The site on this target, a response regulator transcription factor from Imperialibacter, posed a problem of mixed chemistry. Its helices and adjoining loops displayed aliphatic, aromatic and proline side chains among lysines, an arginine and acidic residues, so a binder had to cover nonpolar surface while accommodating nearby charges of both signs.

The target sequence was: MNEARILICEDNEAVSTLTKFKLARAGYTSCDIAADGKVARKMIIETPYDLIITDIQMPFFSGLELITYIRNDLGRRTPVIILSSNTDENTVLEGFDREITEFLAKPIVPKELVRRVKKLLRRK

The starting design, a helical minibinder of 65 residues, was: MPLTEEEELEIKDVLEYVKGDPEPLREVMRELEEFGRKFPRFRRTPLFKRLMRDLEELKRELEGQ

Backbone model:
């Protein structure tokens, strides 16, 4: 029973939709997609997501800028998974609270994605 | 349009997940077809078409040629 609302921020719609498929197979069926950082920010303001999965690089606002906005401007501790082709997660996570921010290297392995999602949703 | 490197890697990941066992393969294919019916734009992407083609080829190899 996974009613958590998840936002996927990824500019490659085919990849983000496949990620939505992977989450749906694990029972997370309330997933929205934002194709750029401007749309993502608007959706985050309008909807209280329980978890955000974001690419680092997107048009308009990067995933890192989006996290900063969530923490500083909105004052929210919404858990975030950062997706990157870069495997140096310590560099990516520098300056972020690691209890509510996780790194996941691409390609997205379903087992690892689901594990991180469950972990972060329990810590809310 | 040609697939991006990211899209190629995503296809490889799904193929490795189902490789060697016909039952997970058939289940994933069935679920992807149903998902594609719900999301027609995704069904028309080169990623989806290539993924389904590669899964069908793998299925033929596993079920005996």
């Amino acid at each position: 029973m996974n009613e958590a609302r998840i936002l996927i921020c990824e500019d490659n719609e085919a990849v983000s939709t496949l990620t939505k498929f992977k989450l749906a197979r694990a029972g997370y069926t309330s997933c929205d997609i934002a194709a750029d950082g401007k749309v993502a920010r608007k959706m985050i303001i309008e909807t209280p997501y329980d978890l955000i999965i974001t690419d680092i690089q997107m048009p308009f606002f990067s995933g890192l800028e989006l996290i900063t906005y969530i923490r500083n401007d909105l004052g929210r501790r919404t858990p975030v998974i950062i997706l990157s082709s870069n495997t140096d997660e310590n560099t990516v996570l520098e300056g972020f609270d690691r209890e509510i921010t996780e790194f996941l290297a691409k390609p997205i392995v379903p087992k690892e994605l689901v594990r991180r999602v469950k972990k972060l949703l329990r810590r809310k | 349009m040609p697939l991006t490197e990211e899209e190629e890697l995503e296809i490889k990941d799904v193929l490795e997940y189902v490789k060697g066992d016909p039952e997970p393969l058939r289940e994933v294919m069935r679920e992807l077809e149903e998902f594609g019916r719900k999301f027609p734009r995704f069904r028309r992407t080169p990623l989806f078409k290539r993924l389904m083609r590669d899964l069908e080829e793998l299925k033929r190899e596993l079920e005996g040629q």

Every structure and binding effect described here was predicted by computation, and none was measured. At each step, a script made one or more substitutions in the running best, which at first was the starting design.

In step 1, the D13->Q/L32->Y variant was predicted to be a far weaker binder than the starting design. Binder D13, in helix 1, had formed a salt bridge with target K22 and rested on target P107, while binder L32, in helix 2, had lain against target F21. The variant could not be placed reliably on the target. Either the lost charge or the larger, more polar ring might have been responsible, and neither substitution was kept.

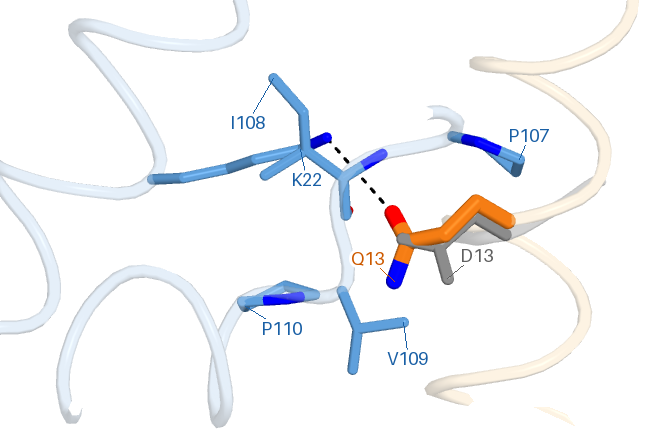
Binder D13->Q near target K22, P107 and P110, with the old side chain in gray, the new one in orange and target residues in blue. Each close-up shows one of several predicted models, with close polar atoms joined by dashes; the text goes by what most predictions agree on, which may be fewer bonds.

After E7->N in step 2, the binder was expected to bind much more loosely. Binder E7, in helix 1, had leaned on target N12 and hydrogen-bonded to it. Asparagine is shorter and uncharged and may have failed to sustain that bond, although no dependable model of the complex emerged to show this. E7 was retained.

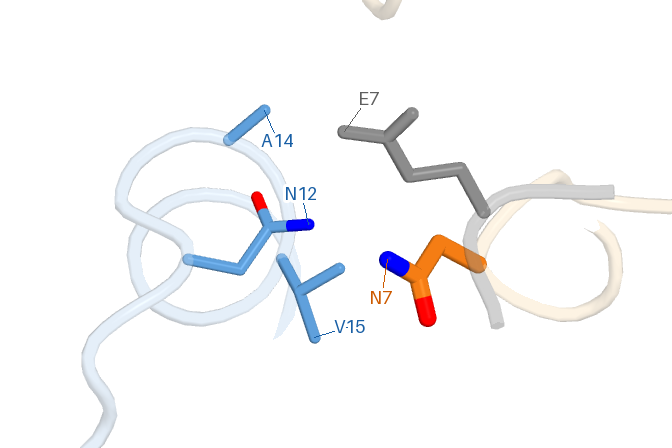
Binder E7->N near target N12, A14 and V15, with the variant laid onto the earlier design's pose.

In step 3, the L32->I/F35->I variant lost a great deal of predicted affinity and was discarded. Both helix 2 residues had contacted target F21, and binder F35 had also covered target T17 and K20. The variant's binding mode was uncertain. Isoleucine is still hydrophobic, so the loss suggested that shape mattered at one or both positions.

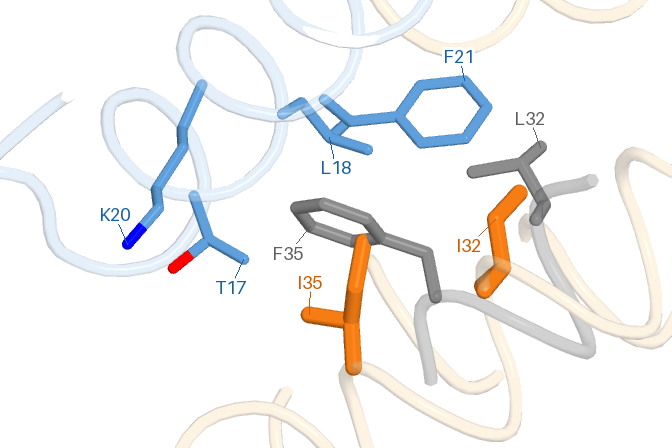
Binder L32->I/F35->I beside target T17, L18, K20 and F21.

In step 4, E6->D/F42->R gave a weaker predicted binder than the running best, which stayed unchanged. Binder E6, in helix 1, had touched target V15 and paired with target K106, although it lay near the like charges of target E10 and D55. The shorter D6 held no lasting contact. In helix 3, binder F42 had covered target A14, T17 and L18, whereas R42 formed a salt bridge with target E13 and a hydrogen bond to the backbone of target D11. The binder also sat differently, and the new polar contacts apparently did not repay the combined losses.

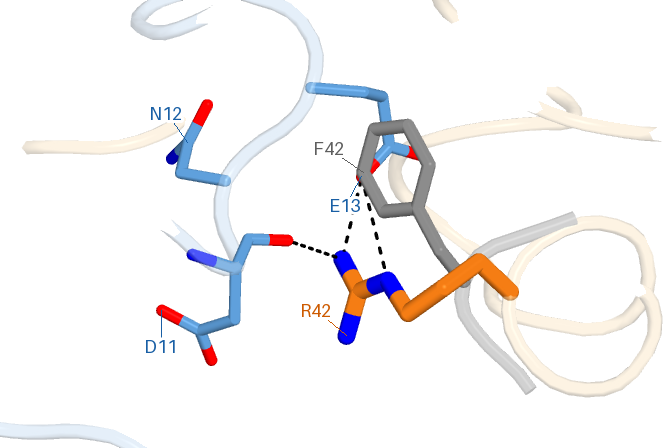
Binder F42->R near target D11, N12 and E13, with the old binder laid onto the new pose.

After V14->I/V28->I in step 5, the binder was predicted to bind more tightly. Binder V14, in helix 1, had lacked a consistent partner, but I14 reached target L18. Binder V28, in helix 2, had only grazed target F21 and R25, and I28 settled against both. An extra carbon at each position plausibly filled space at the interface, though the contributions could not be separated. This variant became the running best.

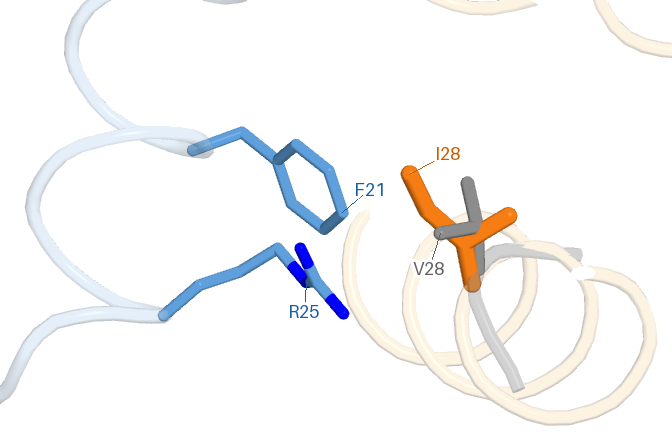
Binder V28->I beside target F21 and R25.

In step 6, the L32->I variant lost much of its computed affinity and was set aside. Binder L32 had rested on target F21, whereas I32 made no persistent contact. Elsewhere, binder E10 lost its contact with target P107 and its hydrogen bond to the backbone of target I108, and binder L47 left target V15. Moving the branch closer to the backbone probably spoiled the fit to the aromatic ring. This substitution might therefore have sufficed to cause the loss in step 3.

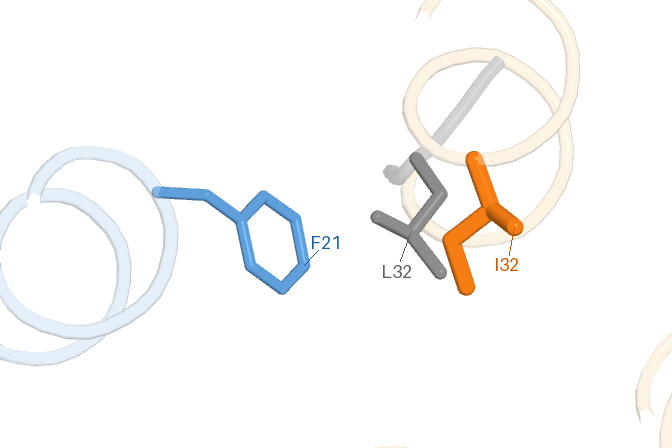
Binder L32->I beside target F21.

As a variant of the running best, E6->Q in step 7 was modelled as a stronger binder and was carried forward. Binder E6 had bridged to target K106 while lying close to the acidic target E10. Q6 gave up that bridge, stayed on target V15, and added contacts with target P107 and I108, including a hydrogen bond to the I108 backbone. Binder E10 relinquished that backbone and target P107 but gained a backbone hydrogen bond with target K22. Binder D13 also paired with K22, and binder E5 met target P107. The amide probably helped by removing repulsion and supplying a hydrogen-bond donor without shortening the side chain, as aspartate had.

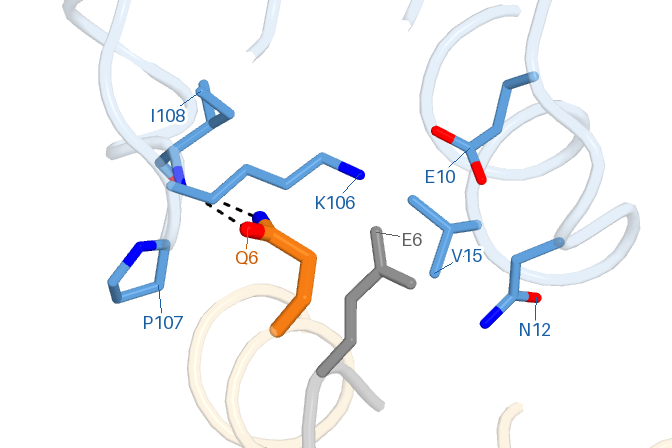
Binder E6->Q among target E10, V15, K106, P107 and I108.

After F35->R/L47->V in step 8, binding was expected to be far looser, and the pair was dropped. Binder F35 had spanned target T17, K20 and F21, and binder L47, in helix 4, had contacted target A14 and L18. No trustworthy arrangement was found for the variant. A positive charge near target K20 and the shorter reach of valine were both possible causes.

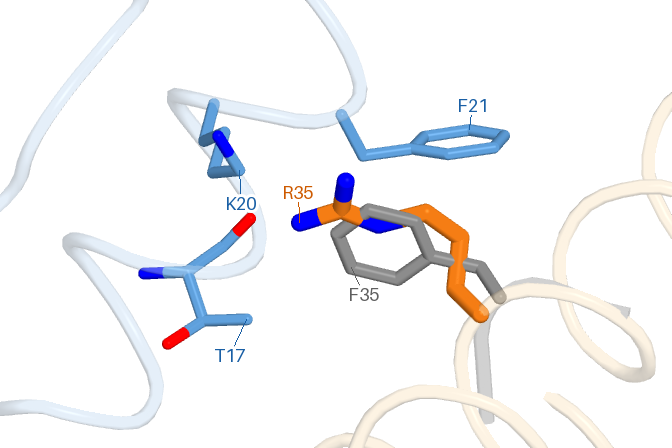
Binder F35->R near target T17, K20 and F21, with the variant laid onto the earlier design's pose.

In step 9, the Y17->D variant gained predicted affinity and became the running best. Binder Y17, in helix 1, had lain against target R25, and D17 replaced that packing with a salt bridge to the same arginine. Binder D13 also acquired a salt bridge with target K111. A small acid appeared to suit this basic part of the site better than an aromatic ring did.

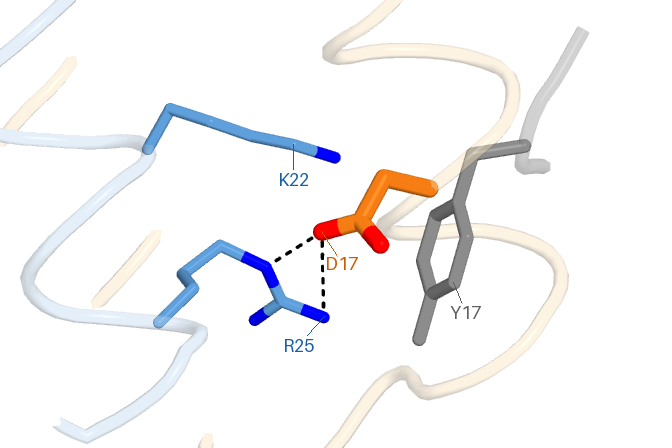
Binder Y17->D near target K22 and R25.

In step 10, D17->W produced a far weaker predicted binder than the running best. The salt bridge with target R25 disappeared, and W17 merely brushed that residue. Binder E5 and Q6 both left target P107, and Q6 lost its hydrogen bond to the backbone of target I108. The bulky, neutral ring may have unsettled helix 1 as well as removing a charge pair. D17 stayed, having outperformed both aromatic residues.

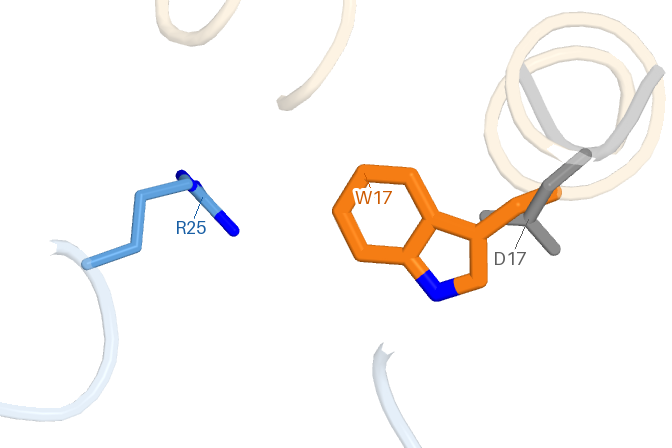
Binder D17->W beside target R25, with the old binder laid onto the new pose.

After P24->L/F39->Y in step 11, the binder was computed to bind more tightly, and both substitutions were kept. Binder P24, in helix 2, had made no regular contact, and L24 only skimmed target R25. In the binder loop, F39 had by then lain on target E13, A14 and T17, whereas Y39 lay on target K20. Binder E27 gained a salt bridge with target R25 and binder L51 reached target L18, while binder E10 left L18 and binder I28 left target F21. Replacing proline may have altered helix 2, or tyrosine may have repositioned the loop, but neither was tested alone.

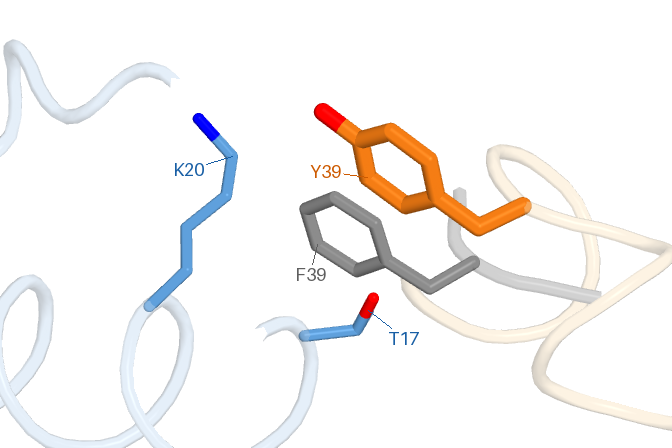
Binder F39->Y near target T17 and K20, with the old binder laid onto the new pose.

In step 12, the F42->D variant suffered a large loss of predicted affinity and was rejected. Binder F42 had covered target A14, T17 and L18. D42 packed only against T17, to which it hydrogen-bonded, and brought a negative charge close to target E13. Binder I14 also lost target L18. As with arginine in step 4, a charged group seemed a poor replacement for a ring over this largely nonpolar patch.

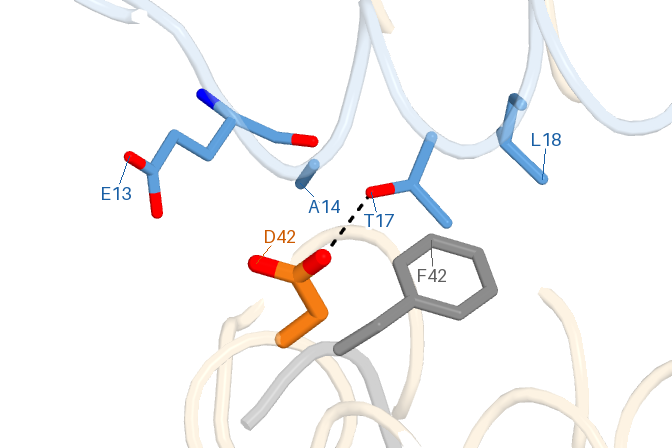
Binder F42->D among target E13, A14, T17 and L18.

As a variant of the running best, L9->I/E10->F in step 13 was predicted to be a weaker binder and was not adopted. In helix 1, binder I9 touched target P107 just as L9 had. Binder E10 had contacted target V15 and P110 and held target K22 through a salt bridge and a backbone hydrogen bond. F10 instead packed against target L18, T19, K22 and P110. Binder D17 paired with K22 as binder I14 left it, and binder Y39 and R41 gained packing on target T17 and E13, respectively. The lost polar bonds may have outweighed the added packing, although a cost from I9 could not be excluded.

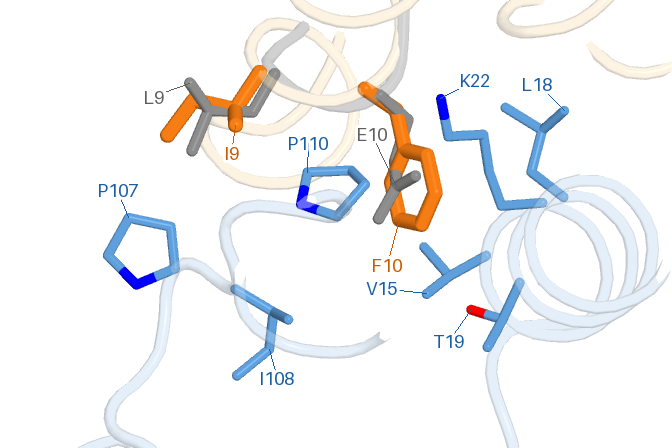
Binder L9->I/E10->F near target V15, L18, T19, K22, P107 and P110.

After D13->Y in step 14, the binder was expected to hold the target much more loosely. Binder D13 had bridged target K22 and K111 while touching target P110. Y13 lay against target P107, V109 and P110 but could not replace the charge pairs. Binder E10 gained target L18 and binder Y39 hydrogen-bonded to target K20, but binder E5 left target P107, and binder Q6 lost its packing and hydrogen bond with target I108. Charge probably mattered more than added surface here, a reading compatible with step 1, and D13 was retained.

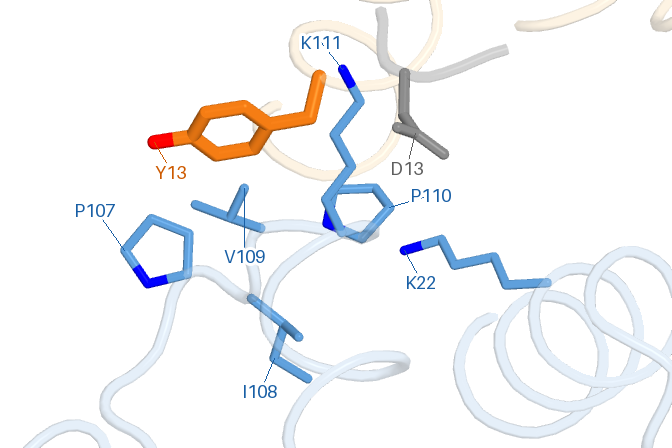
Binder D13->Y among target K22, P107, V109, P110 and K111.

In step 15, the E5->N variant roughly kept its predicted affinity. Binder E5, early in helix 1, had touched target P107, whereas N5 had no stable partner, which suggested that this contact contributed little. The running best was unchanged.

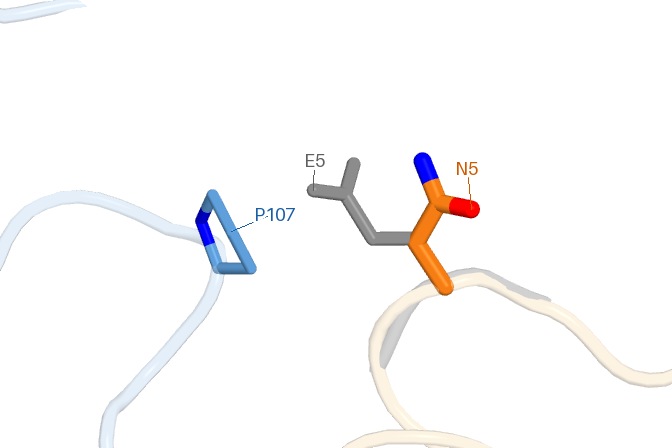
Binder E5->N near target P107.

In step 16, I14->V/E27->Y was modelled as a far weaker binder than the running best and was discarded. Binder I14 had packed against target L18 and K22, and binder E27, in helix 2, had paired with target R25. The variant's position on the target could not be established. It reversed part of step 5 and removed an acid facing the arginine, and either change could have contributed.

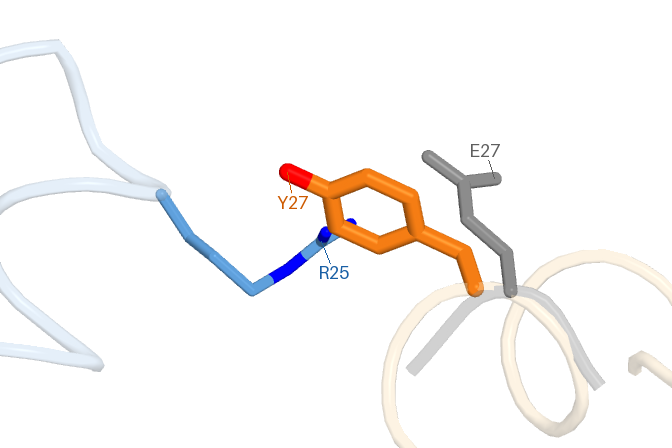
Binder E27->Y near target R25, with the variant laid onto the earlier design's pose.

The best design overall was the one reached in step 11, carrying E6->Q/V14->I/Y17->D/P24->L/V28->I/F39->Y. It was predicted to bind far better than the starting design, and its interface was modelled with confidence.

Its sequence was: MPLTEQEELEIKDILEDVKGDPELLREIMRELEEFGRKYPRFRRTPLFKRLMRDLEELKRELEGQ

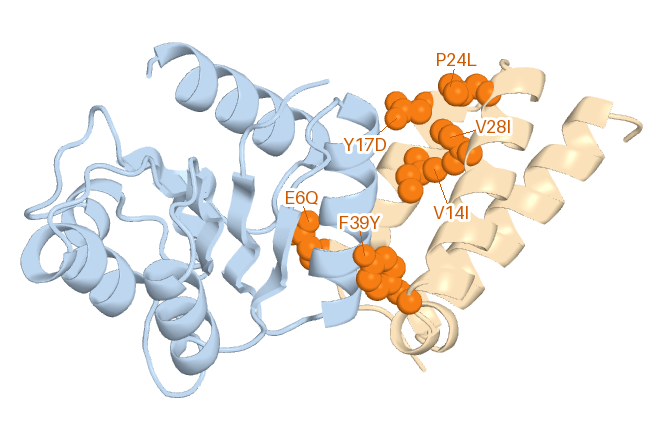
The whole final complex, with the target in pale blue, the binder in pale orange and the side chains that differ from the start as orange spheres.

Taken together, the predictions favored closely fitted hydrophobic side chains along the target helix bearing A14, T17, L18 and F21. Binder L32 and F35 met target F21, binder F42 and L47 covered target A14 and L18, and binder I14 and L51 also reached L18. Single substitutions supported leucine at binder position 32 and phenylalanine at 42. Support for binder I14, L24, E27, I28, F35, Y39 and L47 came only from paired changes.

Around that patch, the predictions favored acids facing the target's basic residues. In the final model, binder E10 and D13 paired with target K22, binder D13 and D17 with target K111, and binder E27 and E31 with target R25, the earlier partner of D17. Binder position 6 did best as a neutral glutamine bonded to the backbone of target I108, and position 7 as a glutamate reaching target N12, whereas position 5 tolerated asparagine. The predictions argued against aromatic rings in place of the acids at binder positions 13 and 17, isoleucine at 32, a charged side chain at 42, and acids placed beside target E10 or E13.